Substitutions in a minibinder against a bacterial target

The target is a bacterial phosphomevalonate dehydratase small subunit-like domain-containing protein.

Target sequence: MIIQGKTVNAGVAEGEAIVTQMPFNFILDLDVHSGKVKSGHELKGQELTNKIFVFPTGRGSTWGALMAYESLLRGTFCKGMVCTEAEPVIGAVAIMLDVPMLHRLTVNPVEVIKTGDYVRMDATKGVVEVIKRV

Starting binder: KTKWERALEFMIELAKEEQYALGGPSEALLNYFVNDAYFIARMFGVDYTYEEIRRRFEEALSQ

The two are predicted to dock like this:
Amino acid sequence: MIIQGKTVNAGVAEGEAIVTQMPFNFILDLDVHSGKVKSGHELKGQELTNKIFVFPTGRGSTWGALMAYESLLRGTFCKGMVCTEAEPVIGAVAIMLDVPMLHRLTVNPVEVIKTGDYVRMDATKGVVEVIKRV
Amino acid sequence: KTKWERALEFMIELAKEEQYALGGPSEALLNYFVNDAYFIARMFGVDYTYEEIRRRFEEALSQ
Repeated sequence: MIIQGKTVNAGVAEGEAIVTQMPFNFILDLDVHSGKVKSGHELKGQELTNKIFVFPTGRGSTWGALMAYESLLRGTFCKGMVCTEAEPVIGAVAIMLDVPMLHRLTVNPVEVIKTGDYVRMDATKGVVEVIKRV
Repeated sequence: KTKWERALEFMIELAKEEQYALGGPSEALLNYFVNDAYFIARMFGVDYTYEEIRRRFEEALSQ
């Protein structure tokens, strides 16, 4: 399955997808030291580290951008982001920190990609490919 | 273009889309985007002042 989308930040990343339909708040939901999702979110206990993170949107705040940055500096952040709609600050952080990112895909990625799927995102060309279904 | 310039352009594009959806200019919209962009500039040590960032949004949103 190949899905087209709009580039937020160019780059290529490949790996296991972690998917949520629930808005993700990088302050409340991410433990930057472990890369694990905190209690209170449906992904609790799962790790974002080196995954392709597929989510609908963030719950925007500049503090969420700071948490993403801290996680990346610690080596616990995801390696690519695919979302339904990028909010300004997380998109800007993806650009500043060289994290490949896509949004506004032709189909809603959180509905068609599953946690555990192996995906390749080419944010330079604006495509996400599901290489292997879980 | 620098990473900052690309990030700023991304935020400006979203601001233009939001202004179009609102049906016209909004001081609250402008302030929201300028403050977020300024926070990102400060976080990454970008040598842009608040006034310079605000001017960039004002110019783009006045088109």

All structures and effects on binding here are a prediction model's estimates, and none has been measured.

The first step changes binder aspartate 36 to isoleucine, and the modelled complex strengthens. In the binder's second helix, Asp36 lay against target Val89 alone, whereas Ile36 also reaches Thr62 and Pro88. A branched hydrocarbon probably suits this largely nonpolar patch better than a carboxylate, which is costly to take out of water. This design becomes the parent sequence, the baseline for what follows.

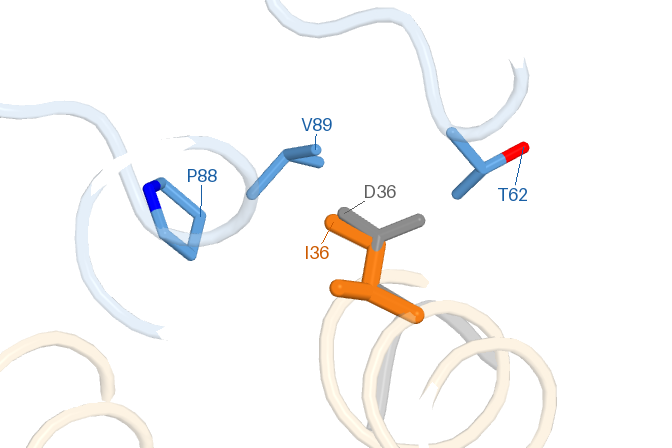
Aspartate 36 to isoleucine beside target Thr62, Pro88 and Val89, with the old side chain gray, the new one orange and target residues blue. Here and below, any dashes link polar atoms that lie close in one sampled model; the discussion ignores those that don't recur across predictions.

The binder with lysine 3 to arginine and methionine 43 to leucine is predicted to outbind the parent sequence. In the first helix, Arg3 keeps the lysine's salt bridge to target Asp98 and its contacts with Met96, including a backbone hydrogen bond, and now also rests against Asp98. Leu43, in the second helix, meets target Ala65, Leu66 and Tyr69 as methionine did. Either the broader guanidinium or the less flexible leucine could be responsible. Both are carried forward.

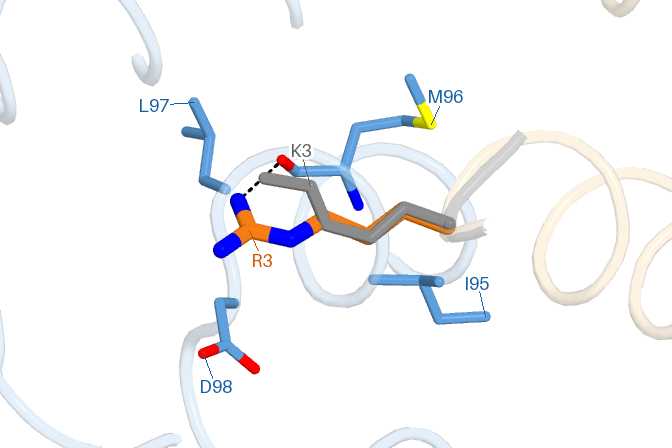
Lysine 3 to arginine near target Met96 and Asp98.

Next, serine 62 to alanine leaves predicted affinity about where it was. This position in the binder's third helix makes no lasting contact with the target as either residue, so the hydroxyl presumably matters little. Ser62 stays.

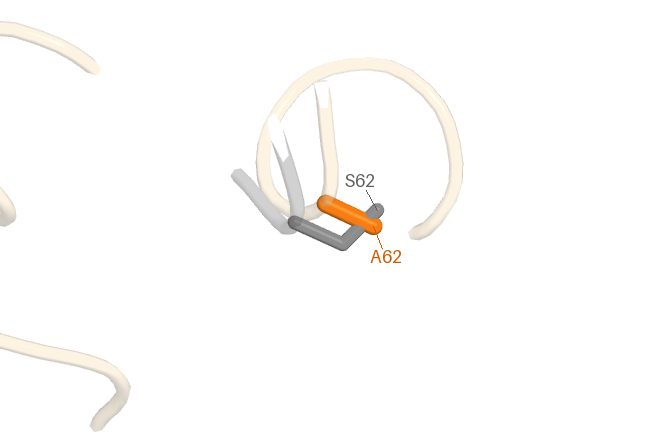
Serine 62 to alanine, with no target residue near enough to draw.

The isoleucine 40 to phenylalanine substitution is roughly neutral for computed affinity. From the second helix, Ile40 only grazes target Ala65, Ala92, Val93 and Met96, while the ring sits firmly against Ala65, Val89, Ala92 and Val93. The fuller packing brings no clear gain, and the parent sequence is unchanged.

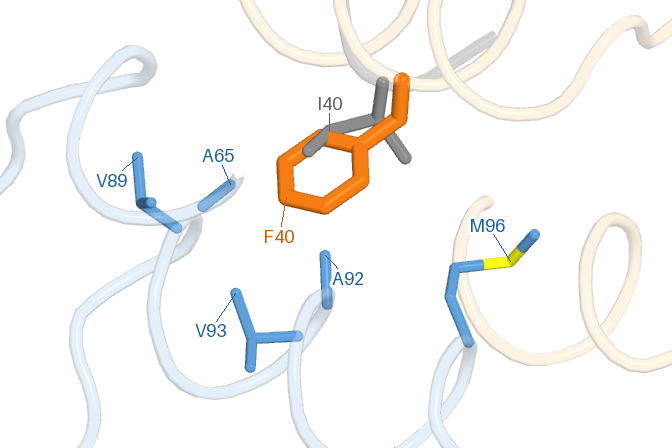
Isoleucine 40 to phenylalanine among target Ala65, Val89, Ala92, Val93 and Met96.

Following phenylalanine 44 to serine, predicted affinity falls below that of the parent sequence. Phe44, also in the second helix, covers target Tyr69, Met96 and Leu97. Serine offers only a hydrogen bond to Tyr69, apparently poor compensation for uncovering that hydrophobic surface. Phe44 is retained.

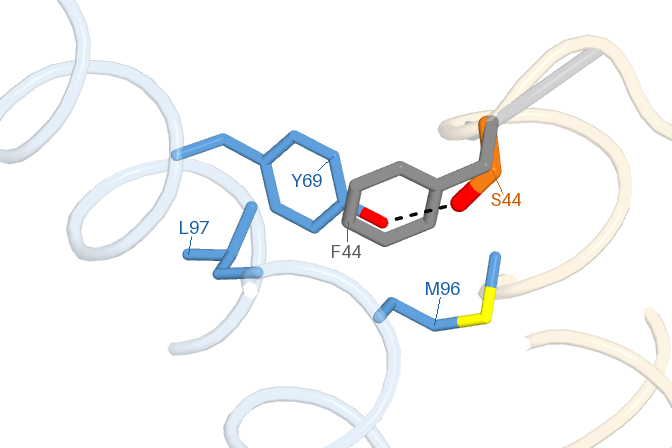
Phenylalanine 44 to serine beside target Tyr69, Met96 and Leu97.

With arginine 3 to isoleucine and phenylalanine 44 to lysine, the modelled complex weakens sharply. The binder can no longer be placed reliably, so its new contacts are unknown. Isoleucine cannot form Arg3's salt bridge to target Asp98, and lysine would bring a charge to the greasy patch under Phe44. Either could contribute, and neither is kept.

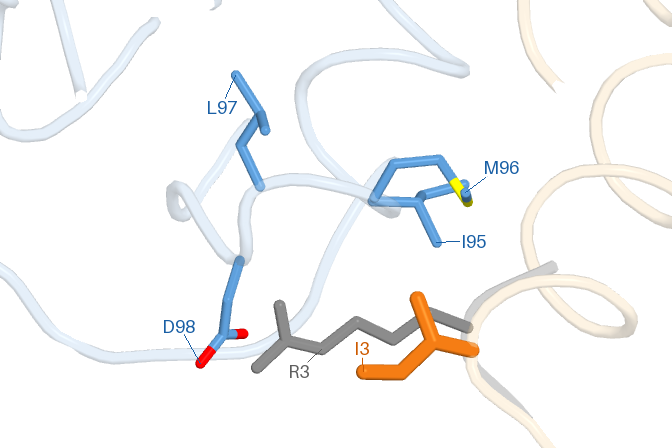
Arginine 3 to isoleucine near target Met96 and Asp98.

The binder with phenylalanine 10 to tyrosine and leucine 14 to phenylalanine is expected to bind far less well than the parent sequence. Both lie in the first helix. Tyr10 keeps the contacts with target Val8, Pro88, Gly91 and Ile95, adding Ala92 and a hydrogen bond to the Glu87 backbone. Phe14 extends from target Pro88 onto Glu87, while binder Ile36 loses Pro88. Crowding is a possible cause, and the pair is dropped.

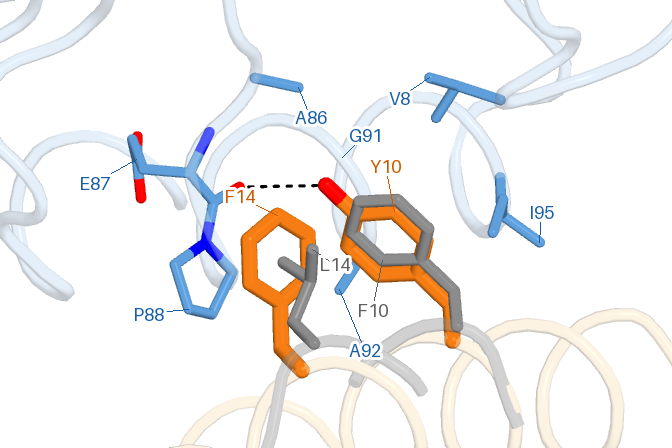
Phenylalanine 10 to tyrosine and leucine 14 to phenylalanine around target Val8, Glu87, Pro88 and Ile95.

Pairing phenylalanine 10 to tyrosine with tyrosine 32 to phenylalanine greatly weakens predicted affinity. Tyr10 makes the same contacts as in the previous step, and position 32 in the second helix merely brushes target Pro88 with either ring. Suspicion falls on the shared Tyr10, whose hydroxyl may cost more to bury than its hydrogen bond repays, although it is never tested alone. The parent sequence stands.

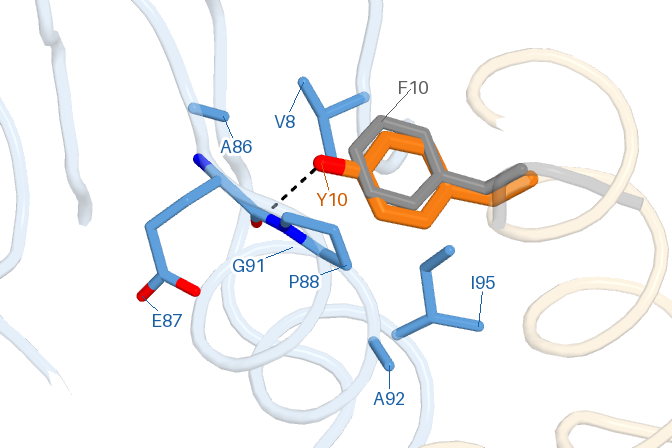
Phenylalanine 10 to tyrosine near target Val8, Glu87, Pro88 and Ile95.

The substitutions isoleucine 40 to leucine and phenylalanine 44 to methionine reduce computed affinity. Leu40 is as loosely engaged as isoleucine and no longer reaches target Met96. Met44 still meets target Tyr69, Met96 and Leu97, but binder Leu43 loses Tyr69. A flexible chain may fill this site less well than a flat ring, though position 40 could share the blame. Both are discarded.

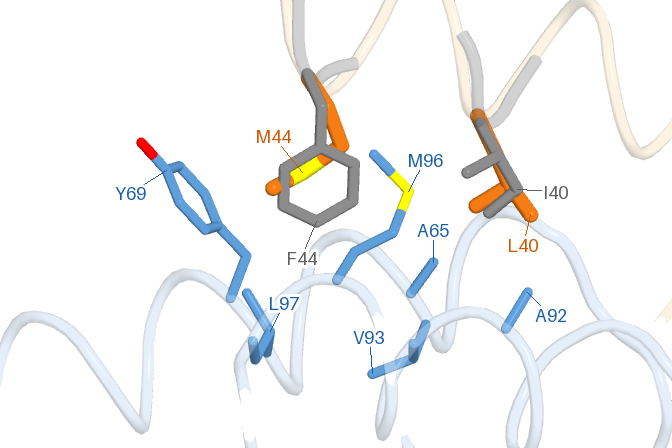
Isoleucine 40 to leucine and phenylalanine 44 to methionine near target Ala65, Tyr69, Val93, Met96 and Leu97.

After leucine 43 to methionine and phenylalanine 44 to alanine, expected affinity decreases. Met43 holds target Ala65 and Leu66 but not Tyr69, and Ala44 has only a glancing contact with Met96. Neither position now covers target Tyr69, which plausibly explains the loss and agrees with the serine result. Leu43 and Phe44 remain.

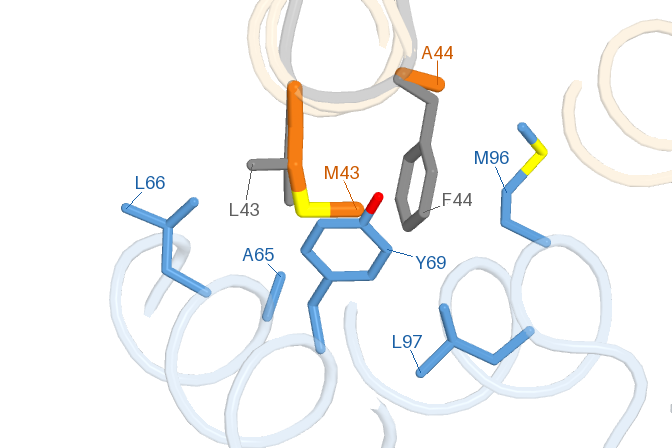
Leucine 43 to methionine and phenylalanine 44 to alanine facing target Ala65, Leu66, Tyr69, Met96 and Leu97.

Owing to tryptophan 4 to phenylalanine and isoleucine 40 to phenylalanine, the complex is predicted to strengthen. In the first helix, Phe4 lies on target Met96 as tryptophan did. Phe40 packs against target Ala65, Val89, Ala92 and Val93, and this time Met96 too, while binder Met11 regains a contact with Pro88. Since Phe40 alone was neutral, the gain seems to need Phe4, by itself or in combination. Perhaps the smaller ring lets both settle around Met96. This is the new parent sequence.

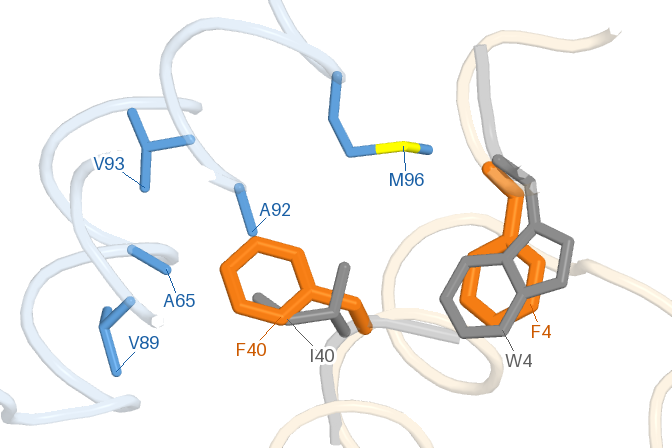
Tryptophan 4 to phenylalanine and isoleucine 40 to phenylalanine with target Ala65, Val89, Ala92, Val93 and Met96.

The binder with phenylalanine 40 to tyrosine falls far short of the parent sequence in predicted binding. Tyr40 keeps most of the ring's contacts but trades packing on target Val89 for a hydrogen bond to its backbone. Binder Glu17 also comes near the like-charged target Glu85. The likely problem is a hydroxyl pushed into a snug nonpolar pocket, and Phe40 stays.

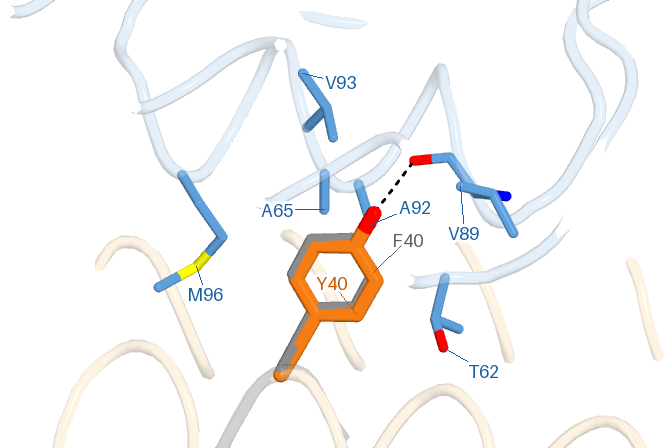
Phenylalanine 40 to tyrosine among target Ala65, Val89, Ala92, Val93 and Met96.

Changing phenylalanine 4 to leucine and arginine 6 to valine lowers modelled affinity. Leu4 still touches target Met96, and Val6 in the first helix still touches Ile95, but Arg6's hydrogen bond to target Asn9 is gone. Binder Arg3 and Ala7 also lose contacts with Met96, suggesting that this end of the helix sits less well. The two effects cannot be separated, and neither change is adopted.

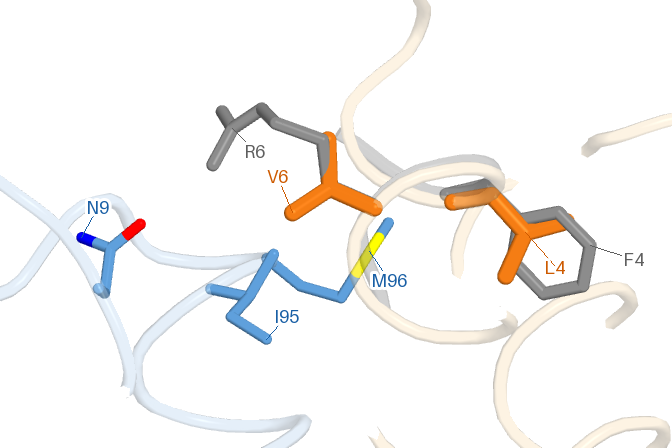
Phenylalanine 4 to leucine and arginine 6 to valine near target Asn9, Ile95 and Met96.

The substitutions alanine 7 to glycine and glutamate 17 to aspartate, both in the first helix, cut predicted affinity steeply. The methyl of Ala7 nestles among target Ala92, Ile95 and Met96, whereas glycine scarcely reaches Ile95. Asp17 preserves the salt bridge to target Arg104. That points tentatively to glycine, which leaves a gap and favors a helix less. The parent sequence is kept.

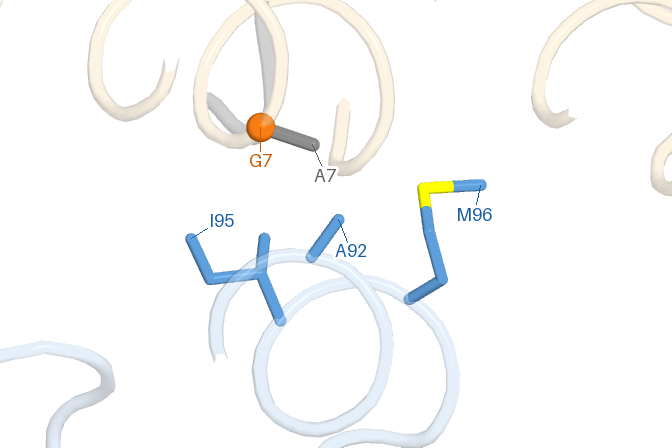
Alanine 7 to glycine beside target Ala92, Ile95 and Met96.

Following leucine 14 to methionine and phenylalanine 39 to tryptophan, computed affinity drops far below that of the parent sequence. Met14 adds target Glu87 to its Pro88 contact, and Trp39 in the second helix meets only Thr62, as phenylalanine did. Binder Met11, Tyr32 and Ile36 all come off target Pro88, so one or both substitutions probably disturb the cluster around that proline. Neither is retained.

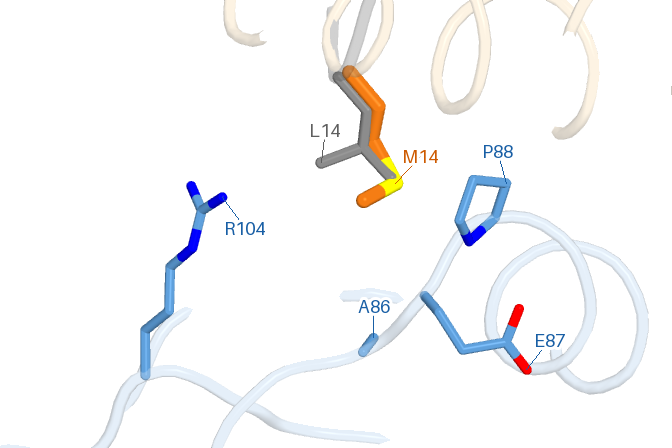
Leucine 14 to methionine near target Glu87 and Pro88.

With arginine 6 to glycine and phenylalanine 10 to aspartate, the predicted complex weakens greatly. Gly6 gives up target Asn9 and Ile95, and Asp10 keeps Ile95 but loses Val8 and Gly91. The binder shifts, its Ala7 leaving target Ala92 and Ile95 while its Met11 moves onto Ile95 and Met96. Removing an anchoring side chain and putting a charge on a nonpolar surface probably both hurt. The pair is set aside.

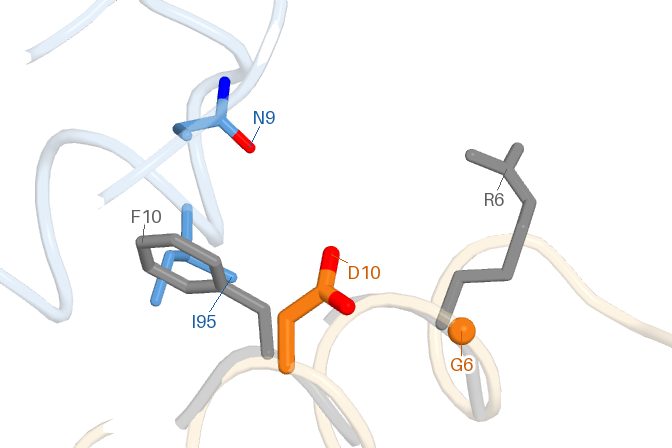
Arginine 6 to glycine and phenylalanine 10 to aspartate near target Asn9 and Ile95, with the old binder laid onto the new pose.

The binder with leucine 14 to phenylalanine and isoleucine 36 to valine is modelled as much weaker than the parent sequence. Phe14 again spreads onto target Glu87, while the shorter Val36 keeps Thr62 but loses Pro88 and Val89. Binder Met11 and Tyr32 lose Pro88 too. Every replacement of Leu14 coincides with thinner packing on this proline, though each comes with another substitution. Leu14 and Ile36 stay.

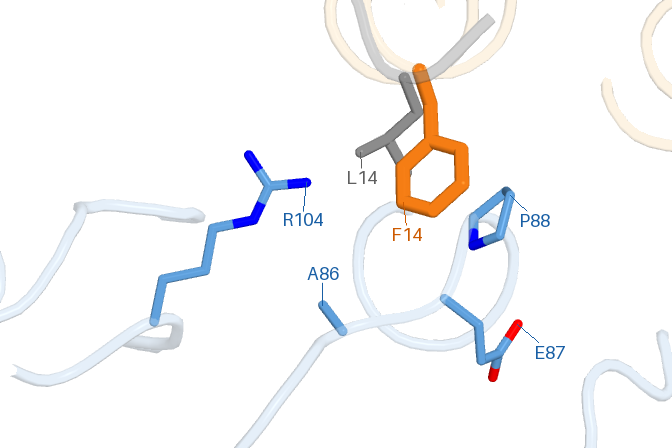
Leucine 14 to phenylalanine near target Glu87 and Pro88.

Taking phenylalanine 4 to alanine weakens expected affinity considerably. Ala4 still touches target Met96, but binder Phe40 no longer does. A methyl covers much less surface than a ring, and the result supports the idea that Phe4 and Phe40 enclose this methionine together. Phe4 is kept.

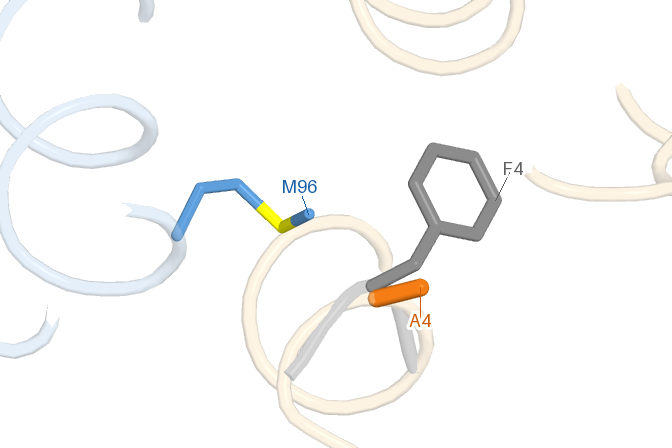
Phenylalanine 4 to alanine beside target Met96.

The glutamate 17 to tryptophan substitution strongly reduces predicted affinity. Glu17 forms a salt bridge with target Arg104, which the neutral indole only skims. Losing that charge pair is the simplest explanation, although the added bulk may also matter. The parent sequence stands.

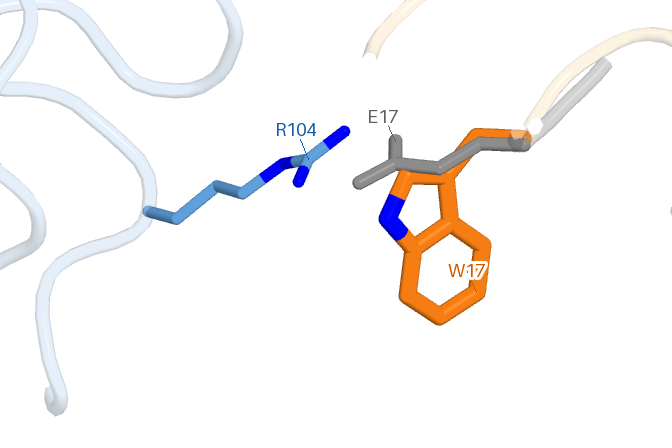
Glutamate 17 to tryptophan beside target Arg104.

The best design overall comes from the eleventh step and carries Arg3, Phe4, Ile36, Phe40 and Leu43. It is predicted to bind far better than the starting binder, with a confidently modelled interface.

Final binder: KTRFERALEFMIELAKEEQYALGGPSEALLNYFVNIAYFFARLFGVDYTYEEIRRRFEEALSQ

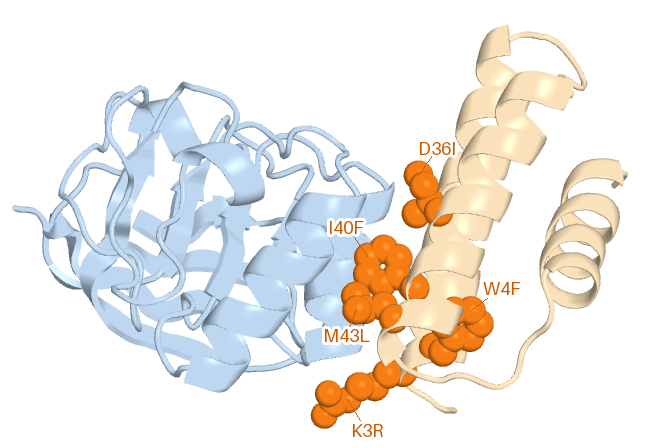
The whole final complex, with the target pale blue, the binder pale orange and side chains that differ from the start as orange spheres.

For this target, the predictions favor two helices presenting a closely fitted hydrophobic face. Around target Met96 they favor phenylalanine at binder positions 4, 40 and 44, with the small Ala7 tucked against Ala92 and Ile95. Binder Phe10 covers target Val8, Gly91 and Ile95, and Leu43 joins Phe44 on Tyr69. Around target Pro88 they favor medium-sized aliphatic side chains at 14 and 36, supported by binder Met11, Tyr32 and Phe33. The favored polar contacts are binder Arg3 to target Asp98, binder Arg6 to target Asn9, and an acid at binder position 17 to target Arg104.

The predictions argue against shrinking the rings at 4 and 44, adding a hydroxyl at 40, and losing the acid at 17. Less certainly, because the evidence comes from paired substitutions, they also disfavor glycine at 7, tyrosine at 10, longer or bulkier side chains at 14, and charges on the hydrophobic face. None of the new hydrogen bonds made from positions 10, 40 or 44 comes with better predicted binding, so nonpolar fit appears to matter most there.